Q: What surface does the binder cover on this superoxide dismutase family protein from Eubacteriales? Here are the sequences.

Target: MRNFNGLCYVLNHSPNAVACVYGSESYSDIKGRVMFYQLRDYVIVRAEVSGLPKCDKPCESPIFAFHIHSGEECTGDKTDSFKNAGTHYNPNNCKHPYHAGDMPPLMGTDGKAFSMFMTDRFTVNEVIGKTVIIHLHPDDFATQPSGNSGEKIACGVINRNCNRR

Starting binder, an 80-residue minibinder: GYKYELDIFRKGDDVWVIFTITNEETGEELVIPLVFQNAPKLDIESEEFAELIAKFLTYLAREISGKDYDPDPEYTVKYH

The predicted pose of the binder on its target:
Amino acid sequence: MRNFNGLCYVLNHSPNAVACVYGSESYSDIKGRVMFYQLRDYVIVRAEVSGLPKCDKPCESPIFAFHIHSGEECTGDKTDSFKNAGTHYNPNNCKHPYHAGDMPPLMGTDGKAFSMFMTDRFTVNEVIGKTVIIHLHPDDFATQPSGNSGEKIACGVINRNCNRR
Amino acid sequence: GYKYELDIFRKGDDVWVIFTITNEETGEELVIPLVFQNAPKLDIESEEFAELIAKFLTYLAREISGKDYDPDPEYTVKYH
Repeated sequence: MRNFNGLCYVLNHSPNAVACVYGSESYSDIKGRVMFYQLRDYVIVRAEVSGLPKCDKPCESPIFAFHIHSGEECTGDKTDSFKNAGTHYNPNNCKHPYHAGDMPPLMGTDGKAFSMFMTDRFTVNEVIGKTVIIHLHPDDFATQPSGNSGEKIACGVINRNCNRR
Repeated sequence: GYKYELDIFRKGDDVWVIFTITNEETGEELVIPLVFQNAPKLDIESEEFAELIAKFLTYLAREISGKDYDPDPEYTVKYH
């Protein structure tokens, strides 16, 4: 059984890598950081995002699919703003939702999301240079290849955090 | 003050802890997931897990309340 005492460690330490996330032109208010912490037996991922689409109707809570993609650029075209992010990061040739890049979704409250998860599906070094993608719709955790997650609305490239001092 | 509620459940091989934090003066809620991905053997009823979750809740209380945070917040837990 993995030792999760590292959860408290990351709260007071700099991450090993960061993706600065920005929205597409249509979702230009989205801004955030996704922070990656390498521990001995697992990675901790911490996400802080603002400017997400708000749910203005009662009993709706916006949930946004959240994935690491294999592509290295947050560029695209008019039909897919982040086409060059490619497909979900999947070094072990698994099916969705077991791609290494298949992360728990973000849960928005008043356009903001704060979440954290721990995983052994990748190391921080493996994902340096890859992209983080936020999707408009929730991940259904069943449909191939992307969980029916809809439009990519924000993207960030994962960079090593060399400015820790 | 703030009301802290936790929902703990398994989904597939993952363990989810949902923190729902309610500002009792305004009624505003903040929903924060903490997920242990690919952790089918994690003992969510152990004292060690409860201590870990309580420490994380204290961190959240500090981030939400700032200087006046409750270092030992009271909370309710539901297992599903």

A: It covers a largely nonpolar patch made of a short helix, a strand and nearby loops. The binder's third strand pairs with the target backbone at Met116 and Met118, while its helix lies against target Phe4, Leu7 and Leu11. All structures and outcomes here are computed predictions, not assay results.

Q: What happens with A39E and L52E?

A: Binder Ala39, in a loop, grazes target Arg2 and Phe4, and Leu52, in the helix, rests on target Phe4 and Leu7. The variant is predicted to bind better and becomes the reference, the design that later swaps build on. Glu39 forms a salt bridge with Arg2, Glu52 only brushes Phe4, and the pose shifts, bringing binder Phe49 onto Phe4. Either the charge pair or the repositioning could contribute.

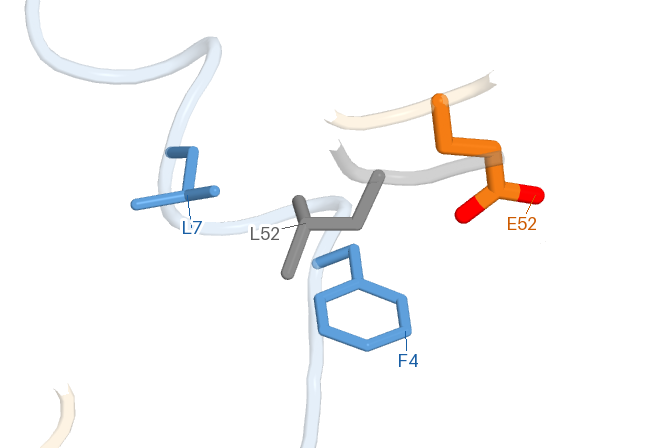
L52E is shown near Phe4 and Leu7, with the old side chain gray, the new one orange and target residues blue. The close-ups each come from a single predicted structure, whose polar contacts are dashed; only those that persist from model to model count as bonds in the text.

Q: How about I32F with F56Q?

A: Ile32, on the pairing strand, hardly reaches target Phe114, while Phe56, in the helix, contacts target Leu7, Leu11 and Met116. The calculation disfavors this pair. Phe32 spreads over target Phe114, Ser115 and Met116, but Gln56 keeps only Leu7. Losing an aromatic ring from that greasy patch probably outweighs the gain.

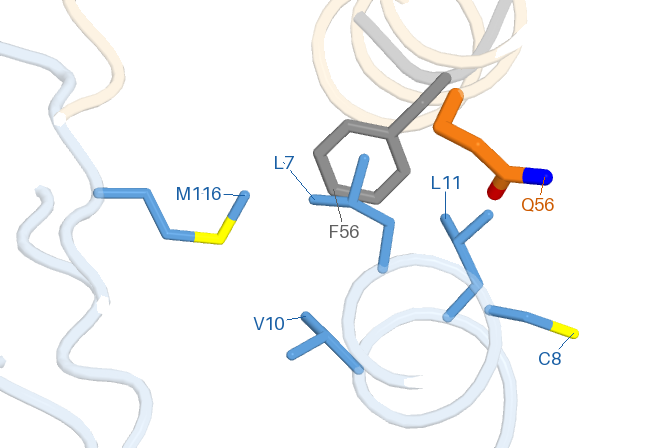
F56Q is shown with target Leu7, Cys8, Val10, Leu11 and Met116.

Q: And L34M with Q37L?

A: Leu34, on the same strand, sits against target Leu7 and Met116. Gln37, in the following loop, touches target Pro104 and Phe117 and hydrogen-bonds to Thr119 and the Met118 backbone. The variant is expected to be a weaker binder. Both new side chains reach Met118, but the Thr119 bond disappears. Which swap carries the cost is unclear.

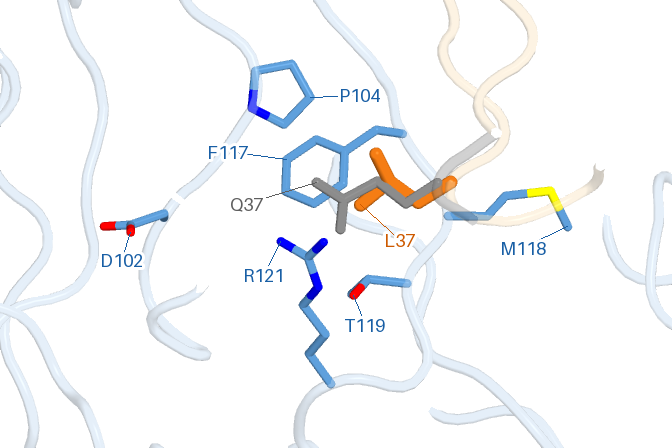
Q37L is shown with target Pro104, Phe117, Met118 and Thr119.

Q: What do L34F and I53L do?

A: They replace Leu34, over target Leu7 and Met116, and Ile53, a helix residue touching target Phe4. Together they are predicted to diminish binding. Phe34 adds target Met118, whereas Leu53 has no steady contact. The ring may fit poorly, or the lost Phe4 contact may matter.

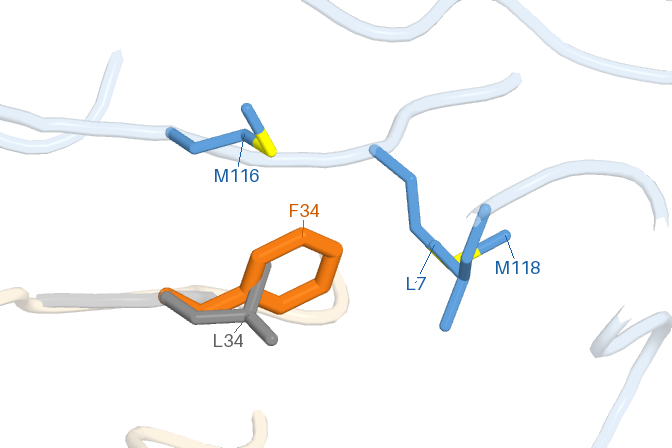
L34F is shown with target Leu7, Met116 and Met118.

Q: Suppose L34M comes with E29Q.

A: Glu29, on the pairing strand, only skims target Thr109, and Leu34 again starts on target Leu7 and Met116. This variant is inferior by the score. Its contacts are essentially unchanged and offer no explanation. Since both Met34 variants fall behind, branched leucine may suit the site better than flexible methionine.

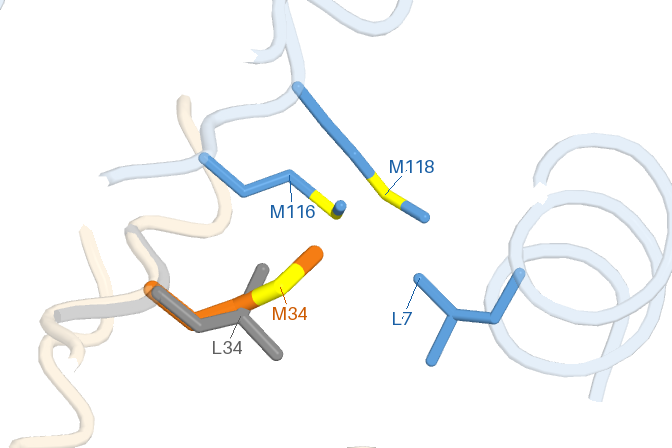
L34M is shown with target Leu7, Met116 and Met118.

Q: What about F36M and Q37S?

A: Phe36, on the pairing strand, nestles among target Phe4, Leu7 and Met118, and Gln37 bonds to target Met118 and Thr119. The variant is predicted to bind far worse. It has no reliable pose from which to read contacts. Removing a ring that bridges the target's helix and strand is a plausible cause, though Ser37 may share the blame.

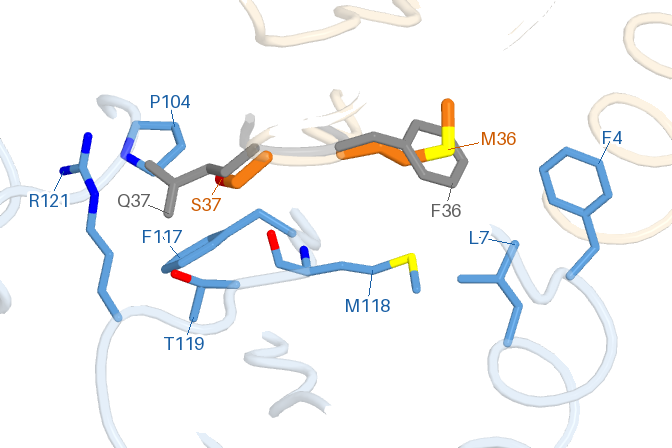
Q37S and F36M are laid onto the earlier design's pose, near target Phe4, Leu7, Met118 and Thr119.

Q: How do E39Q and K41R fare?

A: Glu39 holds the salt bridge to target Arg2, and Lys41, in the same loop, has no lasting contact. Predicted binding is about the same, so the reference stays. Gln39 touches target Met118 instead, and Arg41 remains free of the target. The salt bridge therefore looks dispensable.

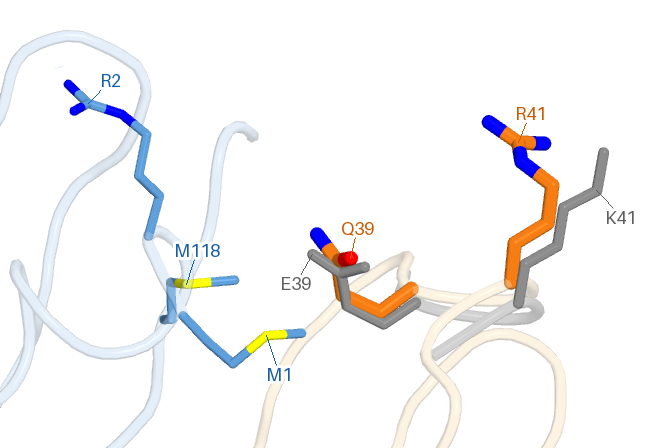
E39Q and K41R are shown with target Met1, Arg2 and Met118.

Q: And E39L with I64L?

A: Glu39 pairs with target Arg2, while Ile64, in the helix, leans on target Phe114. The variant is disfavored by the calculation. Leu39 turns to target Tyr42, Leu64 touches target Glu48 as well as Phe114, and binder Leu30 leaves Phe114. Given the Gln39 result, altered packing seems a likelier cause than the lost charge alone.

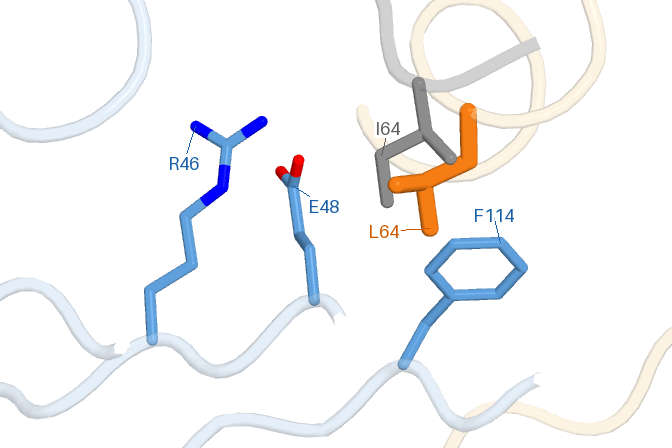
I64L is shown with target Arg46, Glu48 and Phe114.

Q: What comes of L34H and Q37E?

A: Leu34 covers target Leu7 and Met116, and Gln37 lies along target Pro104, Phe117 and Thr119, also bonding to the Met118 backbone. A far weaker binder is expected. No dependable pose emerges. Burying polar histidine among nonpolar side chains is probably costly, although the new charge at 37 could also contribute.

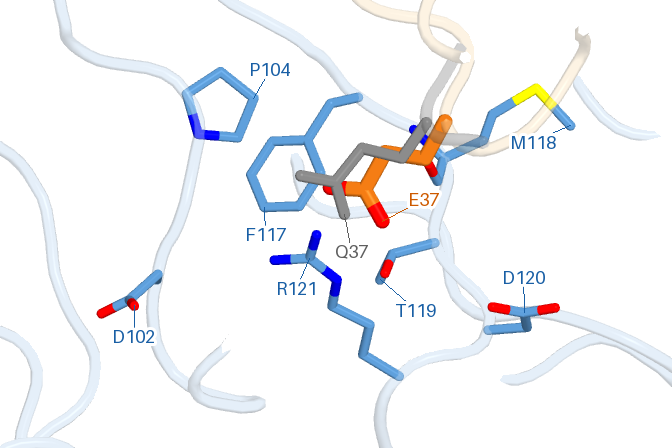
Q37E is laid onto the earlier design's pose, near target Pro104, Phe117, Thr119 and Arg121.

Q: What does P33Q do alone?

A: Pro33, in the pairing strand, touches target Met107 and Ser115 and makes a backbone bond with Met116. The swap is predicted to boost binding, and this variant becomes the reference. Gln33 hydrogen-bonds to target Ser115 and the backbones of Pro105 and Met107, and its own backbone pairs with both Phe114 and Met116. Proline lacks a backbone NH, so glutamine likely improves strand pairing while also reaching the loop. Binder Gln37 meanwhile loses its backbone bond to target Met118.

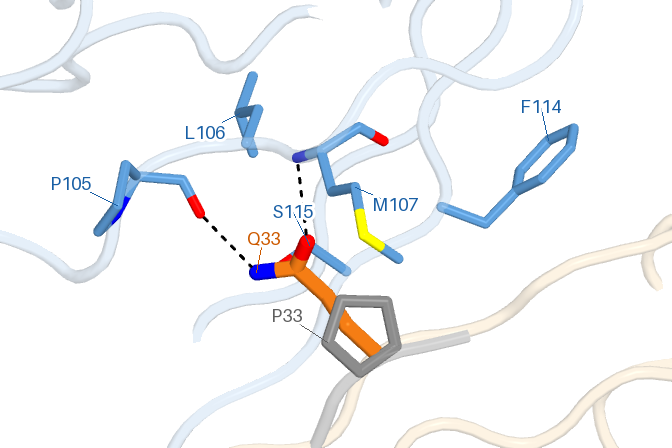
P33Q is shown with target Pro105, Leu106, Met107, Phe114 and Ser115.

Q: And I18L?

A: Ile18, on the binder's second strand, contacts target Met107. The variant is about level by the score and is not kept. Leu18 touches the same methionine, suggesting that either branching pattern serves.

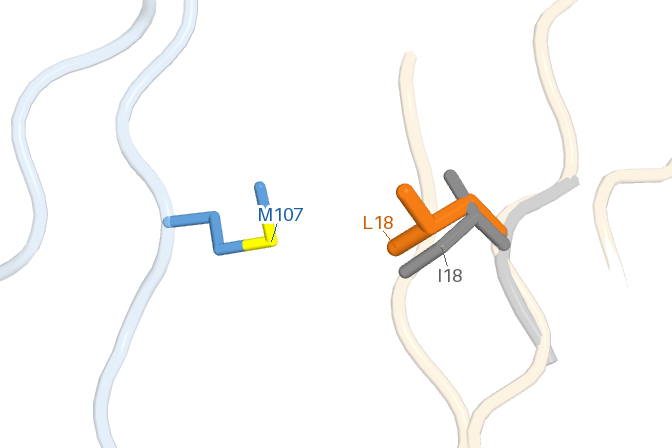
I18L is shown with target Met107.

Q: How about Q33T with Q37E?

A: Gln33 bonds to target Pro105, Met107 and Ser115, while Gln37 now just rests on target Pro104. The calculation has no real preference, and the reference stands. Thr33 retains the strand pairing but loses those three bonds. Glu37 gains a hydrogen bond to target Thr119 and a salt bridge with Arg121, which may compensate. Its tolerance here points toward His34 as the earlier problem, though the background differs.

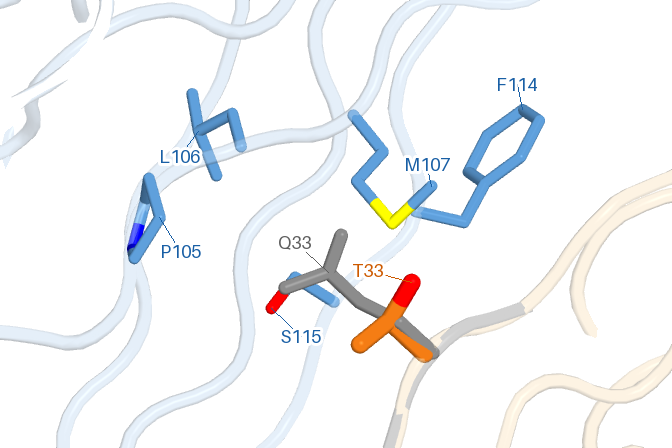
Q33T is shown with target Pro105, Met107, Phe114 and Ser115.

Q: What about Q37I and A50T?

A: Gln37 touches target Pro104, and Ala50, in the helix, makes no consistent contact. This variant is superior by the score, so it takes over as the reference. Ile37 covers target Pro104 and Phe117, while Thr50 stays off the target. Binder Lys11 and Trp16 also pick up target Phe141 and Met107, respectively. Nonpolar packing at 37 may explain it, but neither swap is isolated, and leucine there lost ground when paired with Met34.

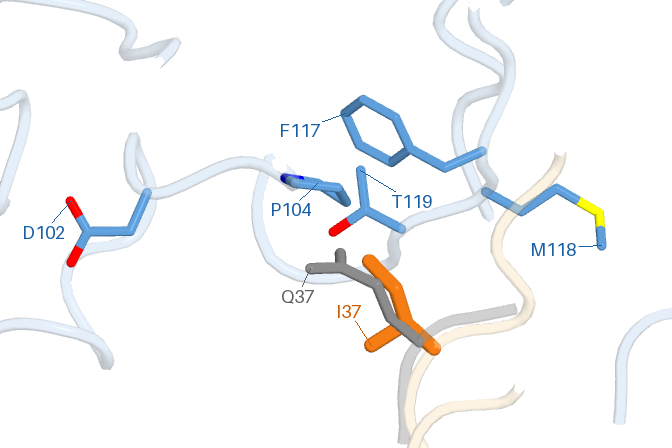
Q37I is shown with target Pro104, Phe117, Met118 and Thr119.

Q: What happens with Q33N and I64R?

A: Gln33 has its bonds to target Pro105, Met107 and Ser115, and Ile64 sits on target Phe114. The pair is predicted to bind worse. Arg64 keeps Phe114 and forms a salt bridge with target Glu48, but Asn33 loses all three bonds while preserving the strand pairing. Asparagine, one carbon shorter, probably cannot reach as well.

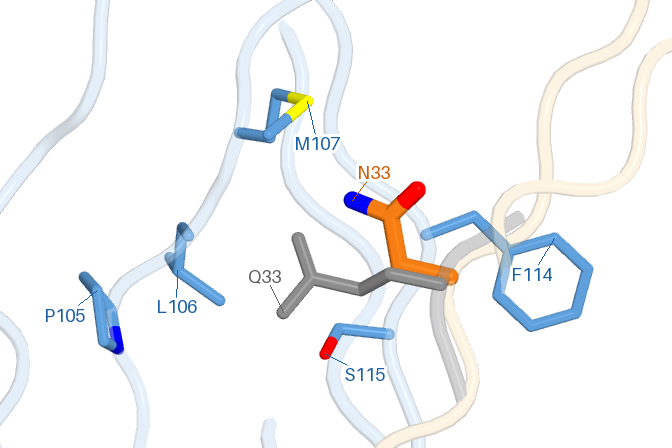
Q33N is shown with target Pro105, Met107, Phe114 and Ser115.

Q: And Q33N with V35M?

A: Gln33 makes those same bonds, and Val35, further along the strand, touches target Pro104 and pairs with the Met116 backbone. These swaps are predicted to diminish binding. Met35 adds target Phe117, but binder Trp16 comes off Pro104, and Asn33 again lacks the three bonds. That recurring loss makes asparagine a suspect.

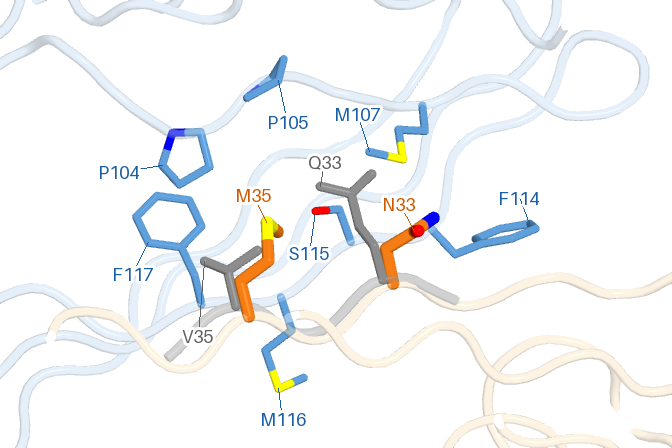
Q33N and V35M are shown with target Pro104, Pro105, Met107, Ser115 and Phe117.

Q: What does I32V change?

A: Ile32 lies against target Phe114. Binding is expected to be about equal, so the reference is unchanged. Val32 keeps the contact, implying that the extra carbon adds little.

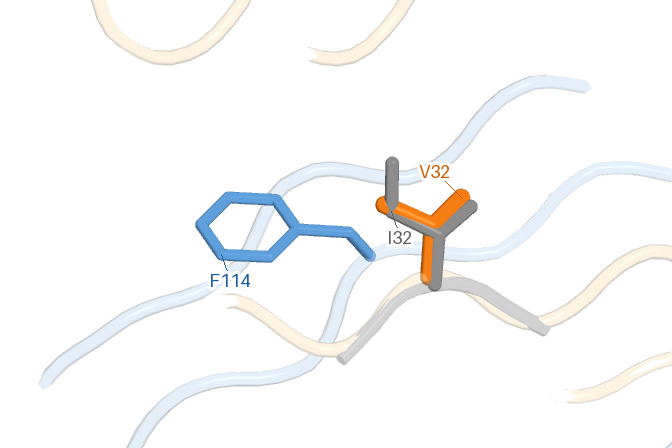
I32V is shown with target Phe114.

Q: How do V31N and Q33K fare?

A: Val31, on the pairing strand, touches target Thr109, and Gln33 links target Pro105, Met107 and Ser115. The variant is expected to be a weaker binder. Asn31 hydrogen-bonds to Thr109 and touches Met107, but Lys33 keeps only the Pro105 bond and the strand pairing. Binder Trp16 also leaves target Pro104 and Met107. Lysine can only donate side-chain hydrogen bonds, so it may replace glutamine's amide poorly.

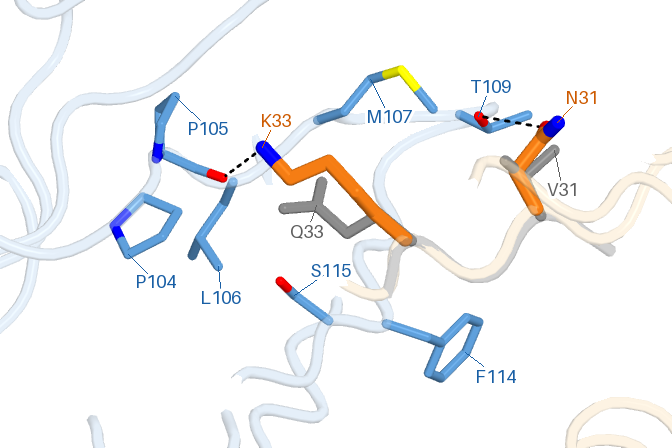
Q33K and V31N are shown with target Pro105, Met107, Thr109 and Ser115.

Q: Which design is best overall?

A: The one carrying P33Q, Q37I, A39E, A50T and L52E. It is predicted to bind far better than the start, with a confidently modelled interface.

Its sequence: GYKYELDIFRKGDDVWVIFTITNEETGEELVIQLVFINEPKLDIESEEFTEEIAKFLTYLAREISGKDYDPDPEYTVKYH

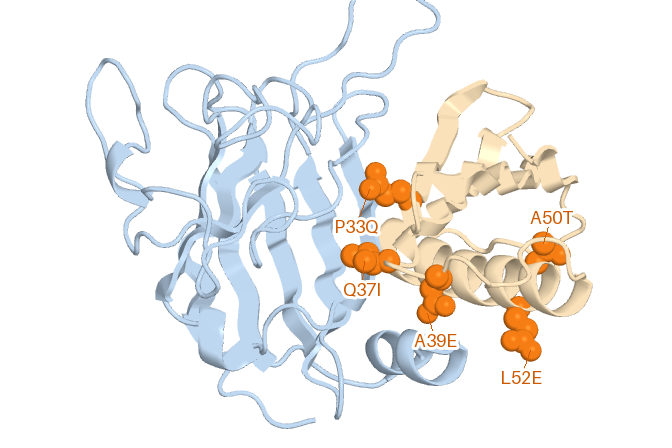
The final complex is shown with the target pale blue, the binder pale orange and side chains that differ from the start as orange spheres.

Q: So what does this target want from a binder?

A: The predictions favor a strand paired with the target backbone at Phe114 and Met116. At binder position 33, they favor glutamine, which offers a backbone NH and an amide long enough to reach the target's loop. That is the only gain traced to a single swap.

They also favor nonpolar cover on both sides of that strand. Binder Leu34, Phe36 and Phe56 meet target Leu7 and its neighbors, while Trp16, Val35 and Ile37 gather around target Pro104. Binder Phe49 and Ile53 cover target Phe4, and aliphatic residues at 30, 32 and 64 meet target Phe114. Positions 18 and 32 accept conservative swaps, and 39 accepts glutamate or glutamine.

The calculations argue against proline at 33 and, less firmly because the swaps come in pairs, against asparagine or lysine there, replacing Leu34, or giving up the rings at 36 and 56. Extra contacts or salt bridges elsewhere do not reliably make up for those losses.